A binder for this site on the acyl carrier protein from Burkholderiales has to cover hydrophobic helix side chains while accommodating the arginines and acidic residues around them. Burying the first is generally favorable, but a charge that loses its water needs a polar partner in return.

Target sequence: MTTTTLAGIRQAVIDSVQAIAPEADFAALDPRRPFREELDLDSFDFLNVLIELHARLGVEIPEADYARVGTLEALLAYLAARLDARSGP

The starting antibody Fv, numbered sequentially along each chain: VH: QVHLQQSGAELMKPGASVKISCKATGYNIAIFSTEWVKQRPGHGLEWLGEINPFLEYIHYNEKFKGKATFTTDTSSNTAYMQLSSLTSEDSAVYYCSRSVADIGPDYWGQGTSVTVSS VL: DIVMTQATPSIPVTPGESVSISCRSNKSLLDSMGNILLYWFLQRPGQSPRLLIFRASNRFSGVPDRFSGSGSGTAFTLRISRVEAADVGIYFCLQDVERPATFGAGTKLELK

In silico complex, binder last:
Amino acid sequence: MTTTTLAGIRQAVIDSVQAIAPEADFAALDPRRPFREELDLDSFDFLNVLIELHARLGVEIPEADYARVGTLEALLAYLAARLDARSGP
Amino acid sequence: QVHLQQSGAELMKPGASVKISCKATGYNIAIFSTEWVKQRPGHGLEWLGEINPFLEYIHYNEKFKGKATFTTDTSSNTAYMQLSSLTSEDSAVYYCSRSVADIGPDYWGQGTSVTVSS
Amino acid sequence: DIVMTQATPSIPVTPGESVSISCRSNKSLLDSMGNILLYWFLQRPGQSPRLLIFRASNRFSGVPDRFSGSGSGTAFTLRISRVEAADVGIYFCLQDVERPATFGAGTKLELK
Repeated sequence: MTTTTLAGIRQAVIDSVQAIAPEADFAALDPRRPFREELDLDSFDFLNVLIELHARLGVEIPEADYARVGTLEALLAYLAARLDARSGP
Repeated sequence: QVHLQQSGAELMKPGASVKISCKATGYNIAIFSTEWVKQRPGHGLEWLGEINPFLEYIHYNEKFKGKATFTTDTSSNTAYMQLSSLTSEDSAVYYCSRSVADIGPDYWGQGTSVTVSS
Repeated sequence: DIVMTQATPSIPVTPGESVSISCRSNKSLLDSMGNILLYWFLQRPGQSPRLLIFRASNRFSGVPDRFSGSGSGTAFTLRISRVEAADVGIYFCLQDVERPATFGAGTKLELK
């Protein structure tokens, strides 16, 4: 699996979240809900997820964009765009 | 720009199955949710459910579970809905729409009319 | 399921008038992040629905500013100032706070 495919990006997100919340059940996670609330993560945990993503994918998410990446759906769309996996206009 | 093109009208016999296509242009269907909606006179609009391949996520409205099945073909950028065991209650116009996390169902297909002969 | 009620099935209007369309829910549409997951659509005759307002009060791209949404909790209003002939059609509200997402029955705007 490569980190440049959509499947690779999804797996990197799963791995990054599981590094912080090892018992996360992604099948049960509502991707349109803030995953901090779904997984009971505090603000430091959220930041650590983004750090793990940076380590795995090479994408640094600036603080100005944190509001745009709070749900699994939004985070994956953001990463797909940053890594040239084109999505819509 | 963003556009969803649905397959054409279908005239079907009771008990048959039909597969409606929804081809996306201007975006990658693998990344965004595709929602399906049924419209009949007297019943308004009914949400059938949604699919997002990137999230590996499908949710069916319980009323239509077993009736409707959602799939995607990401290589052709096309979403599909199959309706099984057709009855006259399935005669309707069916829409696909793209759903975006911050905005909701922002672009809709033109609709596909399904008519089931009684 | 959350029930969405549009009590007025039809509103006759004269071009240039302002009109308000109401939508009520039997449960709060506020999510745990403070977002109000209420949407407004226009369906013109023979056309698919068109998004007008998202999250109760935000105009979708390309929607004229004479359309505005307001409300909170369980009571919502779509206001159309200076109605034009092109505004004729059926207006639906939609909630997406709980699955299944549910629509109101619609309010038809007709020219007199």

In the starting model, heavy-chain Ile31, Phe54 and Leu55 covered a target patch that included Leu6, Ile9, Pro31 and Leu76. Heavy-chain Glu35 and Glu50 and light-chain Asp96 formed salt bridges with target Arg32. All structures and outcomes here were computed rather than measured, so real binding may differ. Each mutant was built from the current lead and compared with it.

## Mutant 1: heavy-chain 27 and 55, light-chain 33

Heavy-chain tyrosine 27 to threonine and leucine 55 to methionine, with light-chain methionine 33 to lysine, were predicted to be severely damaging. Heavy-chain Leu55 had rested on target Pro31, Leu72, Glu73 and Leu76, and light-chain Met33 on target Pro34, while heavy-chain Tyr27 had no consistent contact. The mutant could not be placed reliably, leaving the cause unresolved.

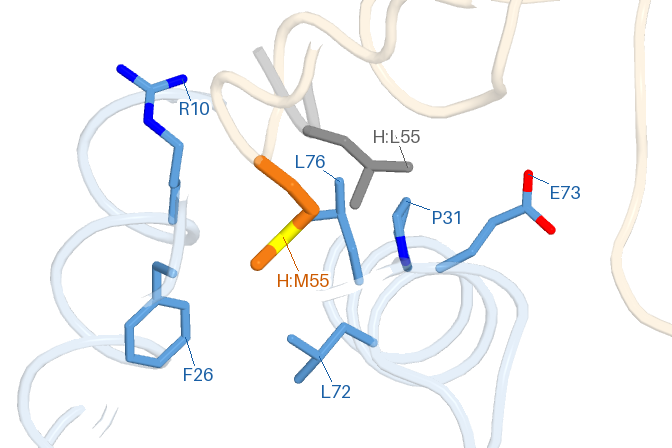
Heavy-chain leucine 55 to methionine near target Pro31, Leu72, Glu73 and Leu76, with the old side chain gray, the new one orange and target residues blue. Dashes in these pictures mark polar contacts in a single prediction; the text follows the consensus of the predictions, so the two can differ.

## Mutant 2: heavy-chain 55

Heavy-chain leucine 55 to threonine far outperformed the starting design in silico and became the current lead. Threonine kept target Pro31 and Glu73, gave up Leu72 and Leu76, and made a backbone hydrogen bond to Arg10. Heavy-chain Phe54 also reached target Ala80, and heavy-chain Asp102 formed a salt bridge with target Arg68. A smaller, more polar side chain may have let the loop seat better.

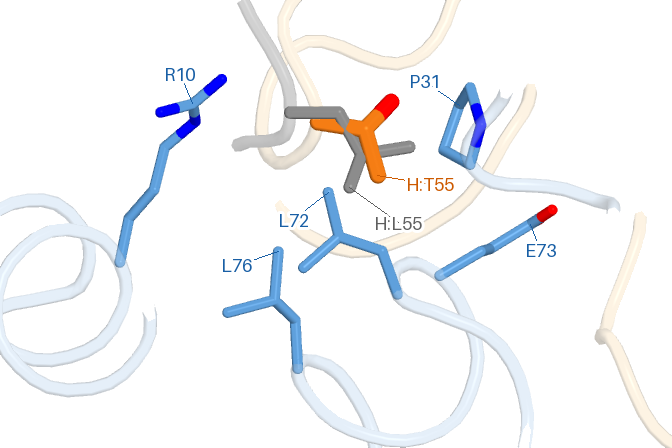
Heavy-chain leucine 55 to threonine among target Arg10, Pro31, Leu72, Glu73 and Leu76.

## Mutant 3: heavy-chain 35

Heavy-chain glutamate 35 to tyrosine was predicted to be tolerated, with no clear gain, and was not kept. In the current lead the glutamate only grazed target Arg32. Tyrosine hydrogen-bonded to that arginine, but heavy-chain Glu50 stopped packing against it, so the effects may have cancelled.

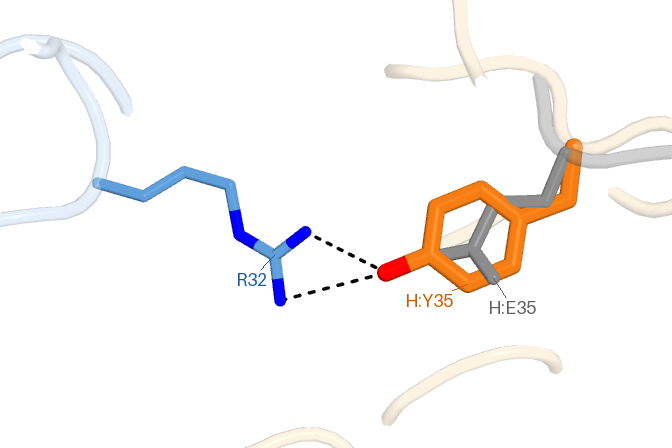
Heavy-chain glutamate 35 to tyrosine beside target Arg32.

## Mutant 4: heavy-chain 54

With heavy-chain phenylalanine 54 to valine, the modelled interaction got much weaker. The ring had spanned target Leu6, Ile9, Leu76 and Ala80, while the backbone hydrogen-bonded to Arg10. No dependable binding arrangement emerged with valine, which was probably too short to cover this hydrophobic patch.

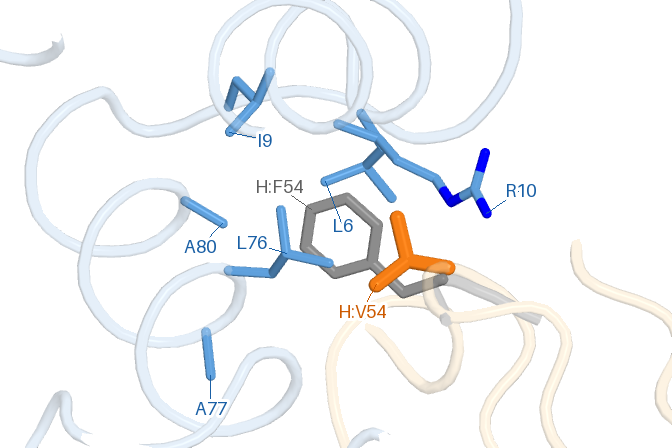
Heavy-chain phenylalanine 54 to valine, with target Leu6, Ile9, Leu76 and Ala80.

## Mutant 5: light-chain 99

Light-chain arginine 99 to tyrosine left the modelled interaction essentially unchanged, and the current lead stood. Arginine had formed a salt bridge with target Asp30 but sat near the like charge of target Arg32. Tyrosine hydrogen-bonded to Asp30 and packed against both, apparently an even trade of the salt bridge for packing and less repulsion.

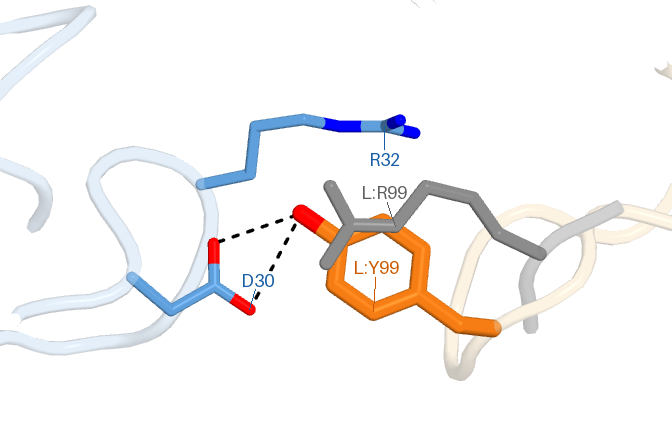
Light-chain arginine 99 to tyrosine beside target Asp30 and Arg32.

## Mutant 6: heavy-chain 54, 55 and 102

Heavy-chain phenylalanine 54 to leucine, threonine 55 to leucine and aspartate 102 to glutamate were together predicted to destabilize the complex greatly. Heavy-chain Leu54 held target Leu6 and Leu76 but lost Ile9 and Ala80, and heavy-chain Leu55 returned to target Leu72 and Leu76. Heavy-chain Glu102 touched target Arg68 without the salt bridge. Undoing the earlier gain at position 55 probably contributed, although the shares could not be separated.

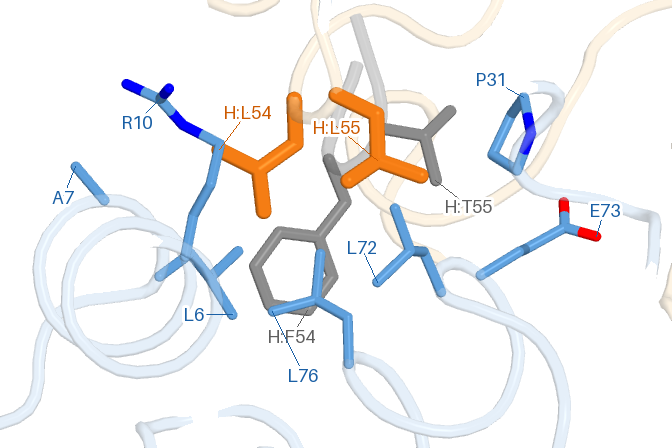
Heavy-chain phenylalanine 54 and threonine 55, each to leucine, near target Leu6, Arg10, Pro31 and Leu76.

## Mutant 7: heavy-chain 30, 33 and 56

The mutant with heavy-chain alanine 30 to glycine, serine 33 to threonine and glutamate 56 to aspartate underperformed in silico. The binder shifted, and heavy-chain Phe54 left target Leu6 and Ile9. Heavy-chain Asp56 kept the salt bridge to target Arg10 without glutamate's packing, and position 33 traded a hydrogen bond to target Glu73 for packing on Arg32. Position 30 remained peripheral. New contacts elsewhere apparently did not compensate, but no single mutation could be blamed.

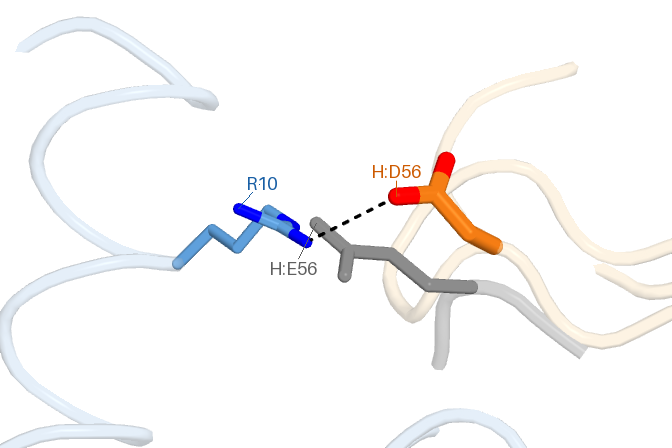
Heavy-chain glutamate 56 to aspartate beside target Arg10, with the old binder laid onto the new pose.

## Mutant 8: heavy-chain 55 and 102, light-chain 32

Heavy-chain threonine 55 to asparagine and aspartate 102 to tyrosine, with light-chain serine 32 to lysine, gave what was expected to be a weaker binder. In a shifted pose, heavy-chain Asn55 left target Glu73 and hydrogen-bonded to the backbone of Phe26 and Leu29. Heavy-chain Tyr102 lay on target Pro34, and the salt bridge to Arg68 was gone. Light-chain Lys32 only brushed target Glu37, where serine had hydrogen-bonded. Heavy-chain Phe54 again lost target Leu6, suggesting that this shift was costly too.

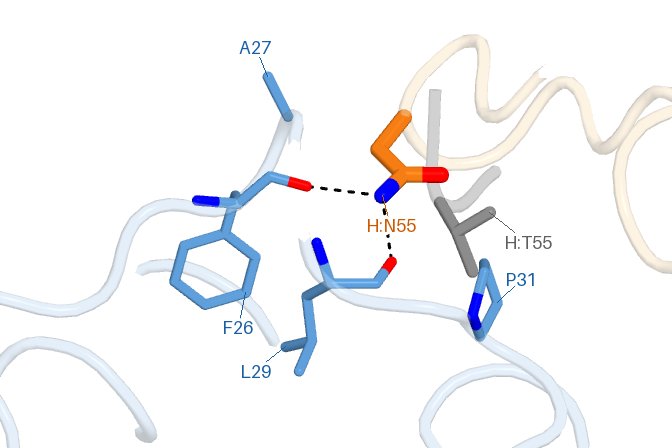
Heavy-chain threonine 55 to asparagine near target Phe26, Leu29 and Pro31, with the old binder laid onto the new pose.

## Mutant 9: heavy-chain 32

Heavy-chain phenylalanine 32 to alanine was predicted to be highly damaging. The ring had made only glancing contact with target Ala77, too little to explain the drop. Neighboring heavy-chain Ser33 lost its hydrogen bond to target Glu73, so the phenylalanine may have supported the loop's shape.

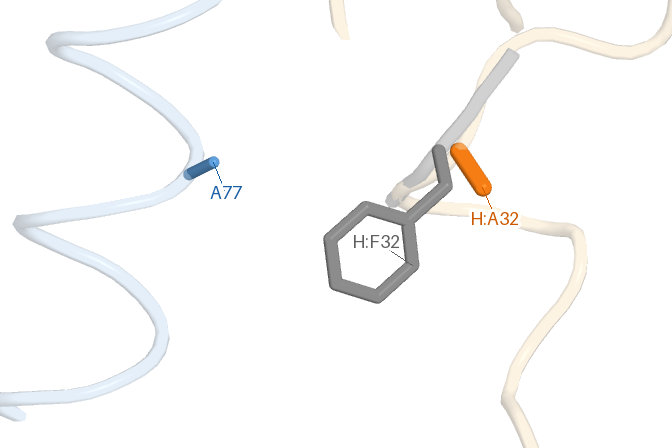
Heavy-chain phenylalanine 32 to alanine near target Ala77.

## Mutant 10: heavy-chain 101

Heavy-chain alanine 101 to proline was predicted to be advantageous and was carried forward. Alanine had packed against target Ala74, whereas proline covered Glu73 as well. The added surface, perhaps with a stiffer loop, seemed to outweigh losing the salt bridge between heavy-chain Asp102 and target Arg68.

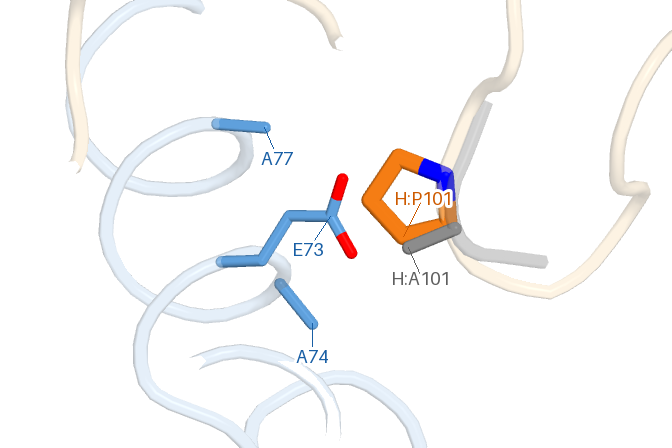
Heavy-chain alanine 101 to proline against target Glu73 and Ala74.

## Mutant 11: heavy-chain 54, 55 and 101

Combining heavy-chain phenylalanine 54 to valine, threonine 55 to phenylalanine and proline 101 to isoleucine made the modelled interaction far weaker. The original residues had covered much of the target helix from Glu73 to Ala80, and the mutant found no credible pose. Valine at 54 had already done this alone, so little could be learned about the other mutations.

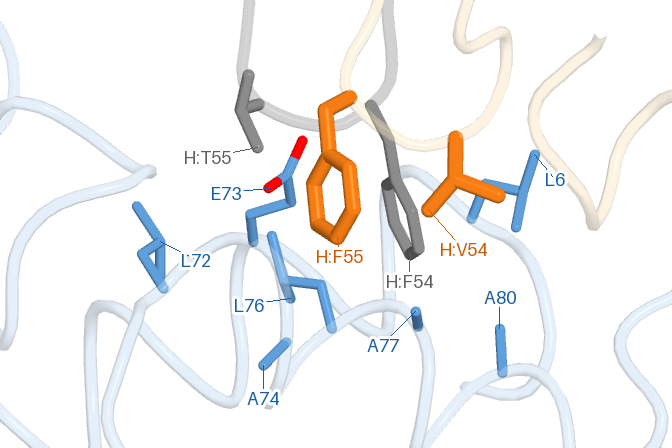
Heavy-chain phenylalanine 54 to valine and threonine 55 to phenylalanine near target Leu6, Glu73, Leu76 and Ala80.

## Mutant 12: heavy-chain 55

Heavy-chain threonine 55 to leucine, now on its own, underperformed badly in silico. Leucine regained target Leu72 and Leu76 but lost the backbone hydrogen bond to Arg10, and light-chain Arg99 lost its salt bridge to target Asp30. As in mutant 2, more hydrophobic contact here went with the poorer prediction.

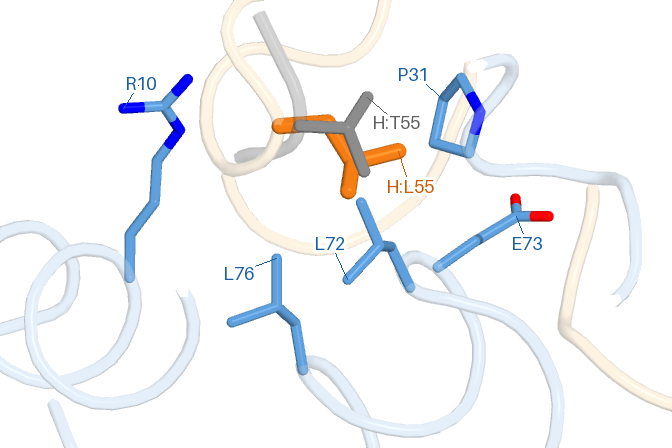
Heavy-chain threonine 55 to leucine among target Arg10, Pro31, Leu72, Glu73 and Leu76.

## Mutant 13: heavy-chain 55

Heavy-chain threonine 55 to isoleucine was expected to give a much weaker binder. Isoleucine kept target Pro31 and Glu73 and added Leu76, but lacked the backbone bond to Arg10. Both residues branch at the beta carbon, so threonine's advantage more likely came from its size or polarity.

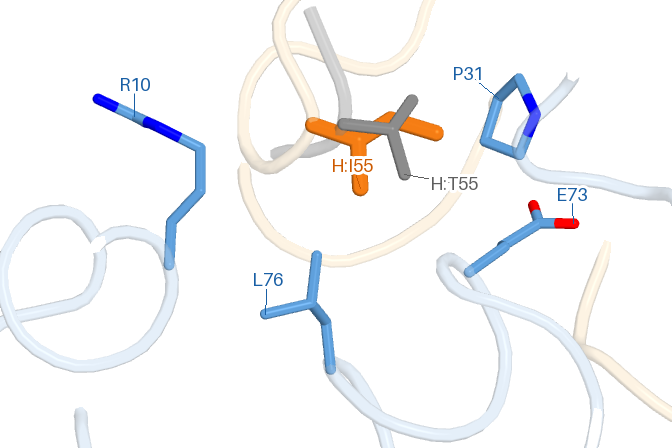
Heavy-chain threonine 55 to isoleucine among target Arg10, Pro31, Glu73 and Leu76.

## Mutant 14: heavy-chain 32 and 102, light-chain 99

Heavy-chain phenylalanine 32 to tryptophan and aspartate 102 to glycine, with light-chain arginine 99 to glycine, were predicted to destabilize the complex sharply. Heavy-chain Trp32 packed more fully on target Ala77, but neither glycine made a lasting contact, which removed the salt bridge to target Asp30. Heavy-chain Glu50 came near the like charge of target Glu73, and heavy-chain Phe54 lost its backbone bond to target Arg10. Any of these changes could have contributed.

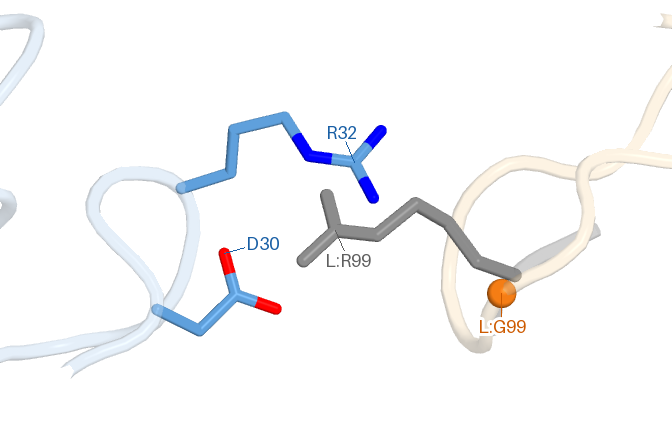
Light-chain arginine 99 to glycine near target Asp30 and Arg32.

## Mutant 15: heavy-chain 33 and 57, light-chain 96

Heavy-chain serine 33 to threonine and tyrosine 57 to tryptophan, with light-chain aspartate 96 to serine, were predicted to stabilize the complex, and this mutant became the current lead. Heavy-chain Thr33 kept the hydrogen bond to target Glu73 and added packing on Arg32. The larger ring of heavy-chain Trp57 covered target Asp30 as well as Pro31. Light-chain Ser96 gave up the salt bridge to target Arg32, which still had acidic partners. The credit belonged to the set, especially as the same threonine had appeared in the poorer mutant 7.

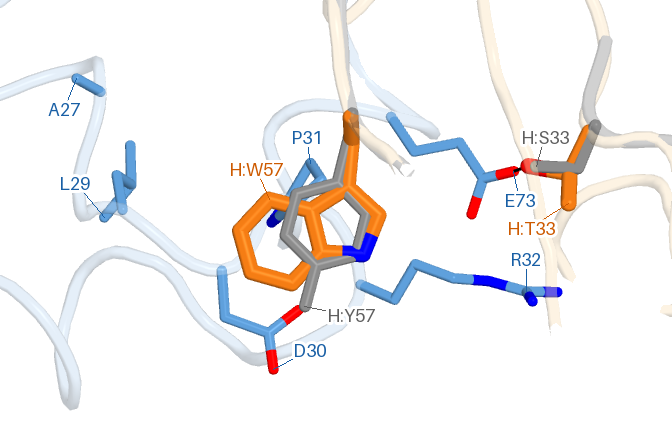
Heavy-chain tyrosine 57 to tryptophan and serine 33 to threonine, with target Asp30, Pro31, Arg32 and Glu73.

## Mutant 16: heavy-chain 33 and 55, light-chain 33

Heavy-chain threonine 33 to glutamate and threonine 55 to methionine, with light-chain methionine 33 to isoleucine, were expected to make a far weaker binder. Both threonines had contacted target Glu73, and light-chain Met33 had lain on target Pro34 and Gly70. No reliable pose resulted, so repulsion from Glu73 and excess bulk at position 55 remained only plausible causes.

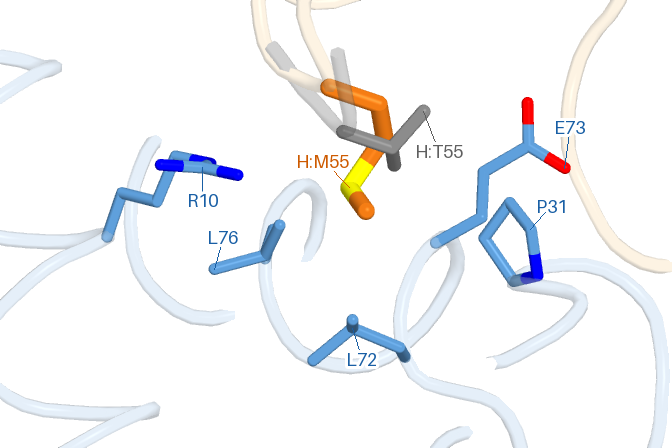
Heavy-chain threonine 55 to methionine near target Pro31, Leu72, Glu73 and Leu76.

## What the target asks of a binder

Mutant 15 was the best design overall, far outperforming the start in silico with a confidently modelled interface. It carried heavy-chain Thr33, Thr55, Trp57 and Pro101 and light-chain Ser96.

Final sequence: VH: QVHLQQSGAELMKPGASVKISCKATGYNIAIFTTEWVKQRPGHGLEWLGEINPFTEWIHYNEKFKGKATFTTDTSSNTAYMQLSSLTSEDSAVYYCSRSVPDIGPDYWGQGTSVTVSS VL: DIVMTQATPSIPVTPGESVSISCRSNKSLLDSMGNILLYWFLQRPGQSPRLLIFRASNRFSGVPDRFSGSGSGTAFTLRISRVEAADVGIYFCLQSVERPATFGAGTKLELK

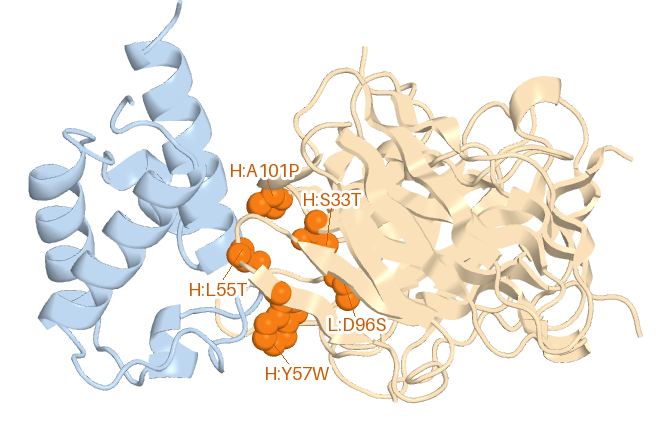
The whole final complex, with the target pale blue, the binder pale orange and side chains that differ from the start as orange spheres.

The predictions favored a large aromatic residue at heavy-chain 54, covering target Leu6, Ile9, Leu76 and Ala80, next to a small, polar threonine at 55 against target Pro31 and Glu73. Threonine's backbone bond to target Arg10 was absent from the final model, so that bond may not have been its main benefit. Proline was favored at heavy-chain 101 over target Glu73 and Ala74, and phenylalanine over alanine at heavy-chain 32. Heavy-chain Thr33 and Trp57 and light-chain Ser96 were supported only as a group.

Around this core, the best model paired target Arg32 with heavy-chain Glu35 and Glu50, target Arg10 with heavy-chain Glu56, and target Asp30 with light-chain Arg99. Tyrosine was tolerated at heavy-chain 35 or light-chain 99, so not every salt bridge appeared essential. The predictions argued against shrinking heavy-chain Phe32 or Phe54, against larger hydrophobic residues at heavy-chain 55, and against combinations that pulled heavy-chain Phe54 away from target Leu6.